Student: The target is bacterial ferrous iron transport protein A: MRNLTHGKLNTEYIIKAVETNDKELKEFLFTLGCYEGETVTIISILAENYVIAVKDARYSIDKDLAEVISI

The starting antibody Fv, numbered sequentially along each chain, is: VH: QVQLQESGGGLVNLGGSMTLSCVASGFTSKFGSLSWVRQTPEKTLELVAAINYKGSRKYYPDTLKGRVTISRDNAKKTLYLQMSSLNFEDTALYYCARDTYGLQAMEYWGQGTTVTVSS VL: DIELTQSPPSLPVSLGDQVSISCRSSQSVFHSFGFVYLHWYLQKPGQSPKLVIYKLSNRASGVPDRFSGSGSGTDFTLKISRVAAEDLGLYFCSQRFAYPPTFGSGTKLEIK

Predicted complex (target, then binder):
Amino acid sequence: MRNLTHGKLNTEYIIKAVETNDKELKEFLFTLGCYEGETVTIISILAENYVIAVKDARYSIDKDLAEVISI
Amino acid sequence: QVQLQESGGGLVNLGGSMTLSCVASGFTSKFGSLSWVRQTPEKTLELVAAINYKGSRKYYPDTLKGRVTISRDNAKKTLYLQMSSLNFEDTALYYCARDTYGLQAMEYWGQGTTVTVSS
Amino acid sequence: DIELTQSPPSLPVSLGDQVSISCRSSQSVFHSFGFVYLHWYLQKPGQSPKLVIYKLSNRASGVPDRFSGSGSGTDFTLKISRVAAEDLGLYFCSQRFAYPPTFGSGTKLEIK
């Protein structure tokens, strides 16, 4: 299954799942709008930091968080 | 109520080995990115090793590679640091630290355990 | 590694003073859209470091609003508007833009 780290820049993806047993991590991503059915776009990757767009807002997440977002 | 508690420090001979442990308690999650950071007698802080939430990625500074190993047991909420070939530069106060998701910063620190390398 | 240089190394103050602590990075710690991976810690005497400011200007939980962080380019500042006794100690800037995370040289805030 493909995750956000496999995505192309400036390409809109539909989040299929948040793949983690870590409840704290899942809840954090939910507060950003990163949950099943929502769209996410990678705007920039620098030093394994991902700037993403979700619901017209920008967030910075690291590679570990990007890896749990299935697309 | 959250707590990180290091142990395993002490006096060790030049060239020796030791293992440090850090037990986490009070956190709602047994996961989280963990690090060992040491503070020298000169008060300089430096990363010794880092490990991601599930243990699949580990980082070591180039100067420590080959003689340091970080590992974690998430069921026991415990972080480990194995050090070998200890030299005088390894004398320091060793902290474990835990990131909080979204901050990308070490929010929680233990009290530290002192390692003293002597001849 | 990204080197962080702090100034001054020691800052004697009177309680109630407004003070500024500087941190300079050897290279950028900025990402697109203004994301900045620069943090500040306070280590009180005999204690472990405690996060004060994260991502340039965000106060950590429980940190009073007399603390503020700012910066541009490679130059960063921690400002304390009314220094209290509980603010004394050793301040470190830190970056987590690139591995390894690195820490500044330290600034000791102490009573004159």

Tutor: Every structure and binding outcome here is computed rather than measured.

Student: What happens with heavy Tyr101→Phe + light His31→Asp + light Phe33→Ala?

Tutor: This variant is far less likely to bind, by the model, which cannot place it reliably. In the starting design, heavy Tyr101 hydrogen-bonds to target Asp22 and lies against Glu24, Leu25, Phe28 and Leu65. Light His31 hydrogen-bonds to target Ser44 and nestles among nearby strand residues, while light Phe33 rests on target Ile43 and Arg58. A hydroxyl and two rings go at once, so no single swap can be blamed.

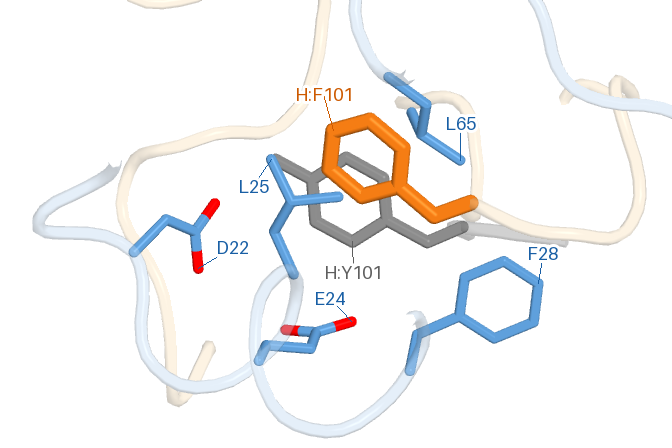
Heavy Tyr101→Phe near target Asp22, Leu25 and Phe28, with the old side chain gray, the new one orange and target residues blue. Each close-up shows one of several predicted models, with close polar atoms joined by dashes; only those that persist from model to model count as bonds in the text.

Student: And light Phe33→Leu + light Arg96→Gln?

Tutor: Predicted affinity decreases. Leucine keeps target Ile43 but trades Arg58 for Val51, perhaps missing the flat face that a ring offers an arginine. Light Arg96 grazes target Asn49 and Asp62, whereas glutamine grazes only Asn49. Either swap could be responsible.

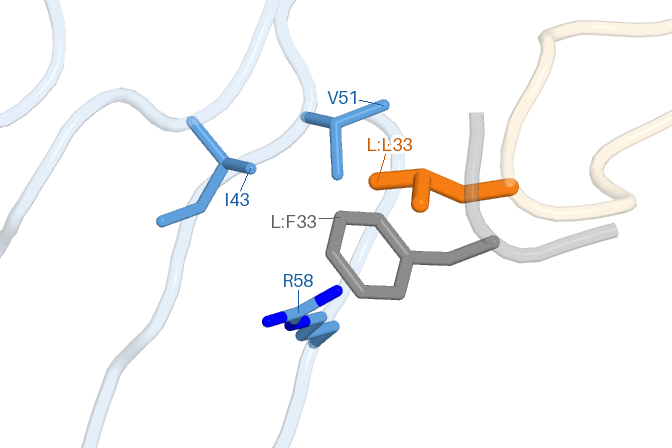
Light Phe33→Leu with target Ile43, Val51 and Arg58.

Student: What about heavy Ser29→Thr?

Tutor: It is strongly disfavored by the calculation, and no dependable pose emerges. The serine, in CDR-H1, hydrogen-bonds to target Asp22. Threonine also has a hydroxyl, so its extra methyl may crowd the site or bend the loop.

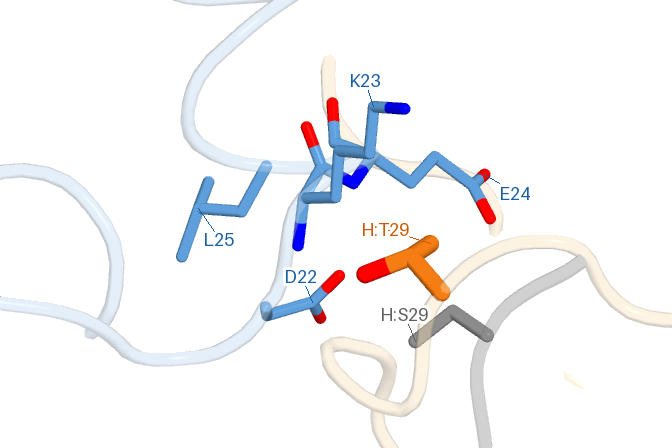
Heavy Ser29→Thr beside target Asp22 and Glu24.

Student: How does light Phe33→Asn fare?

Tutor: It is expected to hurt badly, leaving the complex uncertain. As a lone swap, it shows that this CDR-L1 position matters. A small polar amide probably cannot replace the ring's cover over target Ile43 and Arg58.

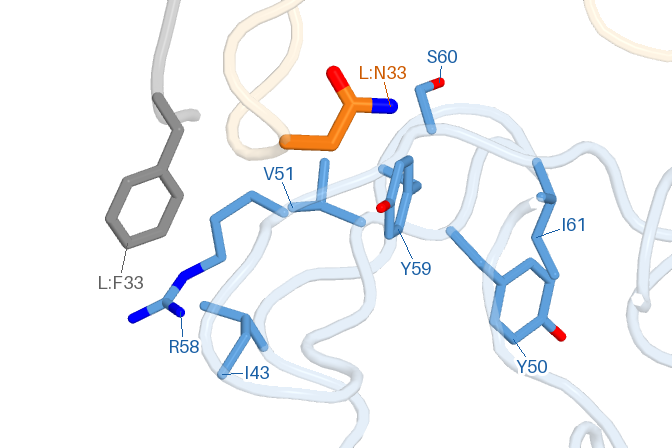
Light Phe33→Asn near target Ile43, Val51 and Arg58.

Student: Take heavy Phe31→Lys + heavy Tyr101→Phe + light Arg96→Glu.

Tutor: Predicted affinity falls steeply, with no trustworthy placement. Heavy Phe31 normally leans on target Asn21 and Asp22, and the swaps remove both its ring and the heavy Tyr101 hydroxyl. Light Glu96 might also repel target Asp62. Their effects cannot be separated.

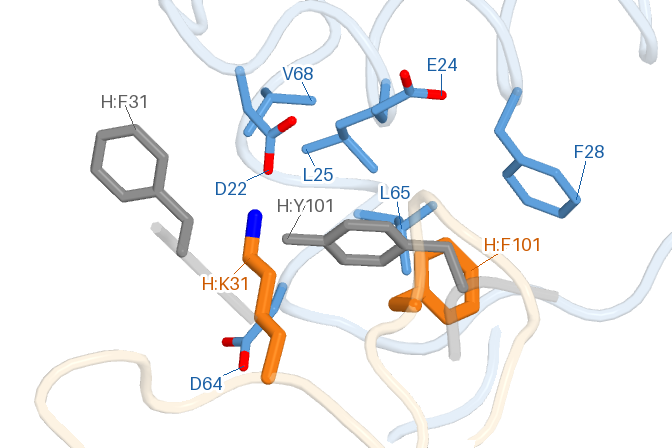
Heavy Tyr101→Phe + heavy Phe31→Lys with target Asp22, Leu25, Phe28 and Asp64.

Student: What of heavy Phe31→Val + light Tyr37→Leu + light Phe97→Val?

Tutor: Together they are predicted to weaken binding greatly, and the model settles on no pose. In the current lead, light Tyr37 touches target Asn49 and hydrogen-bonds to Ser60. Light Phe97 covers target Leu46 and Ala47, with a backbone hydrogen bond to Asn49. Shrinking three aromatics plausibly costs too much contact surface.

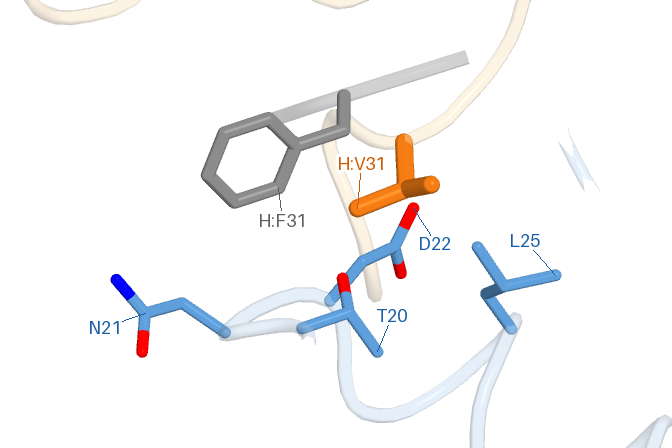
Heavy Phe31→Val near target Asn21, Asp22 and Leu25.

Student: And light Tyr37→Asp?

Tutor: The calculation disfavors it. Aspartate still hydrogen-bonds to target Ser60 but misses Asn49, and light His31 loses its hold on target Ser44 and Ile45. The tyrosine's bulk therefore seems to help seat the surrounding loop.

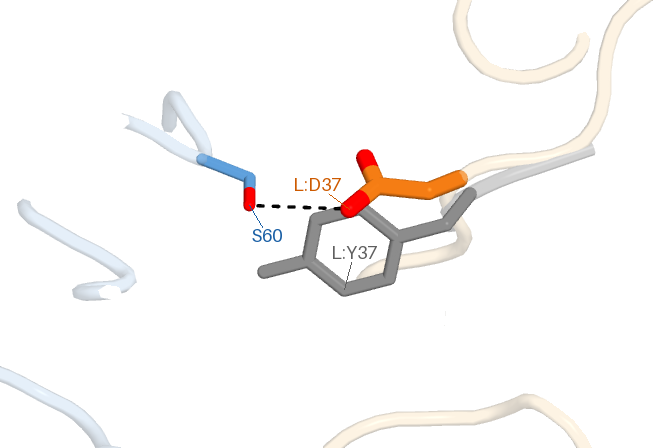
Light Tyr37→Asp with target Ser60.

Student: What does light Ala98→Glu do?

Tutor: It is predicted to strengthen binding, and this variant becomes the current lead. Both side chains at this CDR-L3 position merely brush target Ala47, so the contacts don't explain the gain.

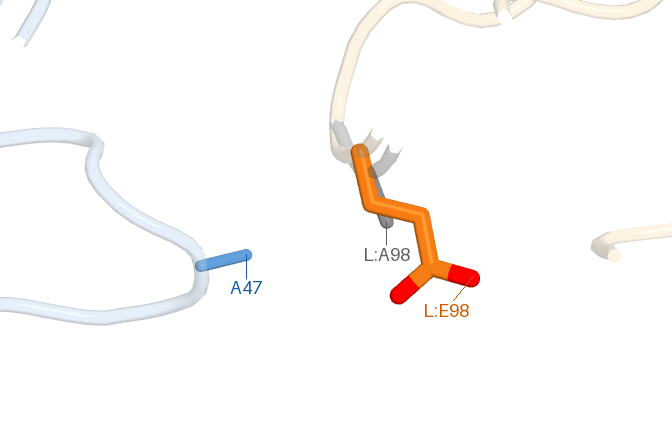
Light Ala98→Glu beside target Ala47.

Student: How about heavy Leu34→Arg + heavy Tyr101→Phe + light Phe33→Ala?

Tutor: Binding becomes much less likely, by the model, and the arrangement is unresolved. Heavy Leu34 has no lasting target contact, though a charge there could disturb the antibody's own packing. Losing the light Phe33 ring is another suspect, given the asparagine result.

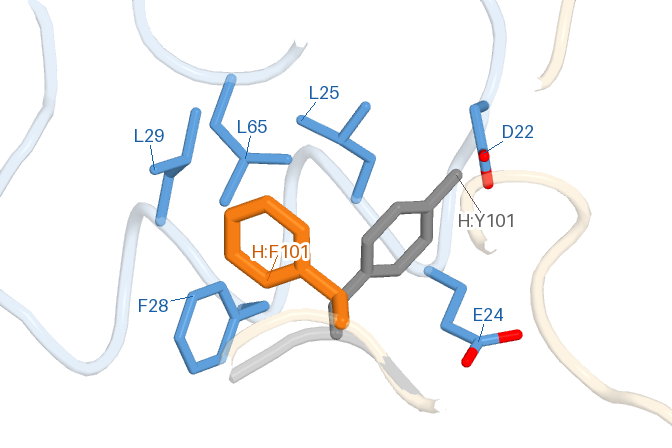
Heavy Tyr101→Phe near target Asp22, Leu25, Phe28 and Leu29.

Student: And heavy Lys30→Asp + heavy Tyr101→Phe + light Phe30→Glu?

Tutor: Predicted affinity increases, and all three swaps carry forward. Heavy Phe101 gives up target Asp22 and Leu65 but stays against the helical residues Glu24, Leu25 and Phe28. Heavy Asp30 skims target Asp22, where lysine had no stable contact, and light position 30 skims target Leu46 both before and after.

The neighbors rearrange too. Heavy Thr28 gains a hydrogen bond to target Glu24, while heavy Arg98 loses its salt bridge there. Heavy Phe31 moves from target Asn21 and Asp22 onto Leu25 and Asp64, possibly a better berth for a ring. No swap earns the credit alone, but the heavy Tyr101 hydroxyl is dispensable in this setting, although earlier variants lacking it fared poorly.

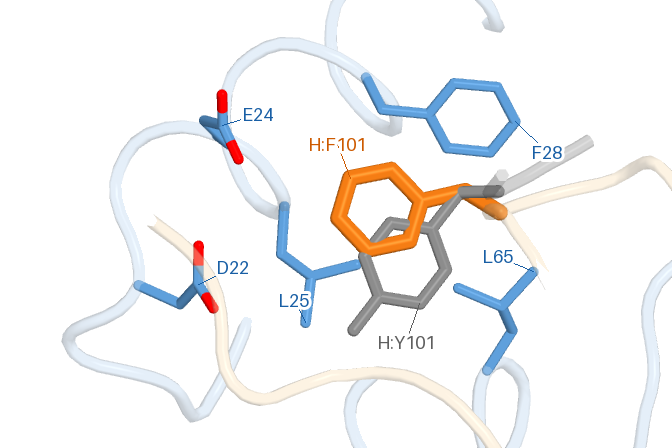
Heavy Tyr101→Phe with target Asp22, Glu24, Leu25, Phe28 and Leu65.

Student: What about heavy Thr28→Lys?

Tutor: Predicted affinity is essentially unchanged, so the current lead keeps threonine. Lysine lies against target Glu24 in place of the hydrogen bond, without forming a salt bridge. Nearby opposite charges do not guarantee a gain.

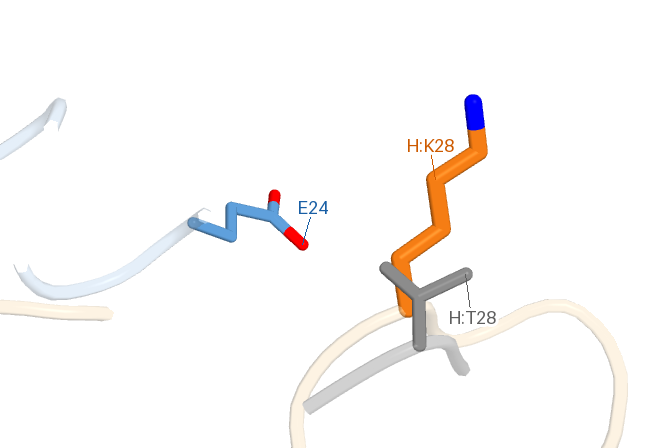
Heavy Thr28→Lys beside target Glu24.

Student: And heavy Arg57→Tyr?

Tutor: That is predicted to weaken binding sharply. The arginine, in CDR-H2, forms salt bridges with target Asp64 and Glu67, despite lying against the like-charged Lys63. Tyrosine loses all this and only glances off target Glu48. The acidic helix face appears to want a long, positive side chain.

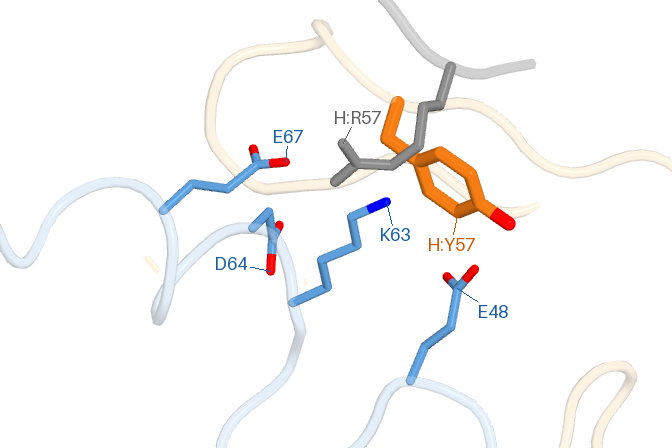
Heavy Arg57→Tyr with target Glu48, Lys63, Asp64 and Glu67.

Student: How does heavy Gln104→Thr do?

Tutor: It is expected to hurt. From CDR-H3, glutamine hydrogen-bonds to target Asn49 and Ser60 and touches Asp62. Threonine, probably too short, only just reaches Asn49. Light Arg96 picks up a salt bridge with target Asp62, evidently not enough to compensate.

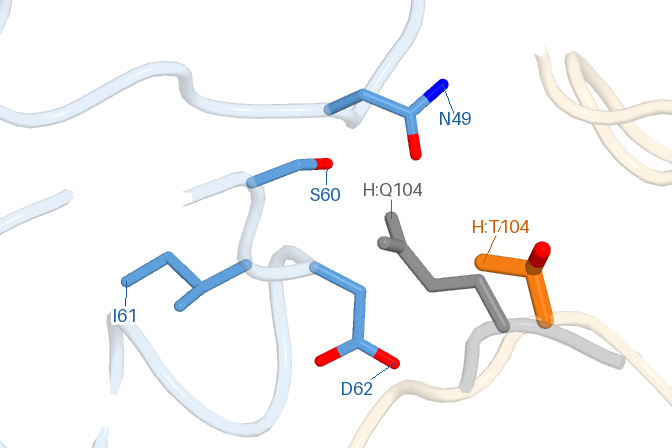
Heavy Gln104→Thr with target Asn49, Ser60 and Asp62.

Student: Consider heavy Ser29→Tyr + heavy Asn52→Arg + light Phe35→Thr.

Tutor: The calculation heavily disfavors this variant and finds no convincing pose. The swaps disturb the hydrogen bonds from heavy Ser29 to target Asp22 and from heavy Asn52 to target Asp64. They also remove the light Phe35 ring from target Val51, Arg58, Tyr59 and Ser60. Crowding at heavy 29 would fit the threonine result, but any of them could contribute.

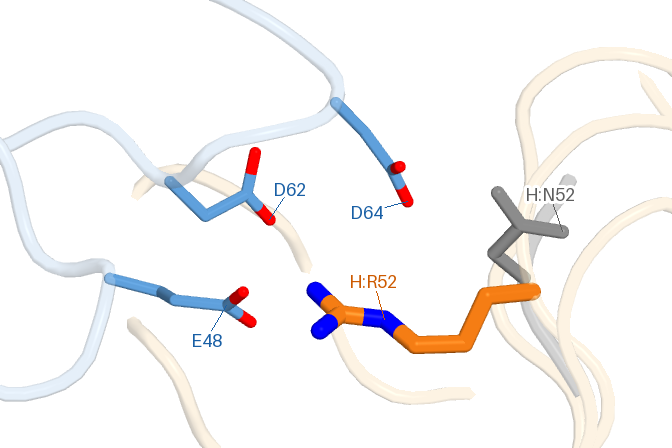
Heavy Asn52→Arg near target Glu48, Asp62 and Asp64.

Student: What about heavy Phe101→His + light Phe33→Tyr?

Tutor: The pair is less likely to bind, by the model. Histidine keeps target Phe28 and picks up Leu65, but leaves Glu24 and Leu25. Light Tyr33 retains target Ile43 and Arg58. That points tentatively to the smaller, more polar histidine suiting its greasy patch poorly, though the added tyrosine hydroxyl may matter too.

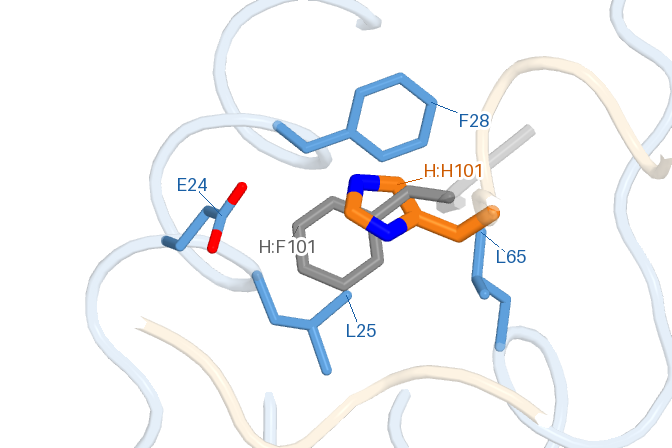
Heavy Phe101→His with target Glu24, Leu25, Phe28 and Leu65.

Student: And heavy Gly32→Pro + heavy Ser33→Lys?

Tutor: These are expected to help, and both are kept. Serine hardly reaches target Asp64, whereas lysine forms salt bridges with Asp62 and Asp64. Proline, like the glycine, makes no persistent contact but may stiffen CDR-H1. Elsewhere, heavy Tyr59 gains a hydrogen bond to target Glu48, light His31 adds target Tyr50, and light Phe97 loses target Ala47. The salt bridges are an appealing explanation, but lysine is never tested without proline.

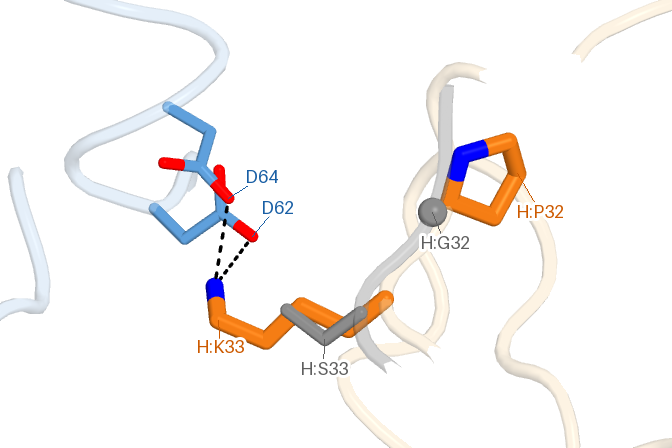
Heavy Ser33→Lys + heavy Gly32→Pro with target Asp62 and Asp64.

Student: Which design is best overall?

Tutor: That last variant, which has a confidently modelled interface and is predicted to bind far better than the start: VH: QVQLQESGGGLVNLGGSMTLSCVASGFTSDFPKLSWVRQTPEKTLELVAAINYKGSRKYYPDTLKGRVTISRDNAKKTLYLQMSSLNFEDTALYYCARDTFGLQAMEYWGQGTTVTVSS VL: DIELTQSPPSLPVSLGDQVSISCRSSQSVEHSFGFVYLHWYLQKPGQSPKLVIYKLSNRASGVPDRFSGSGSGTDFTLKISRVAAEDLGLYFCSQRFEYPPTFGSGTKLEIK

It carries heavy Lys30→Asp + Gly32→Pro + Ser33→Lys + Tyr101→Phe, and light Phe30→Glu + Ala98→Glu.

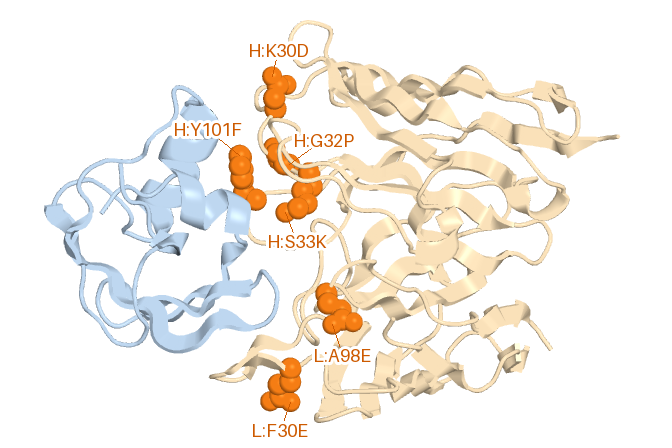
The final complex, with the target pale blue, the binder pale orange and side chains that differ from the start as orange spheres.

Student: So what does this target want from a binder?

Tutor: The predictions favor long, positive side chains at heavy 33 and 57, facing target Asp62, Asp64 and Glu67. They favor aromatic rings at heavy 31 and 101 over the helical patch around target Leu25. On the target's strands, from Ile43 and Ser44 across to Arg58 and Ser60, the preferred design keeps the rings of light His31, Phe33, Phe35 and Tyr37, with light Phe97 on target Leu46.

Hydrogen-bonding partners seem to need the right length: a small serine at heavy 29 for target Asp22, and a longer glutamine at heavy 104 for target Asn49 and Ser60. Heavy Asn52 and Tyr59 add bonds to target Asp64 and Glu48. The calculations argue against enlarging heavy Ser29, shortening heavy Gln104, removing the charge of heavy Arg57, or trading light Phe33 or Tyr37 for small polar residues.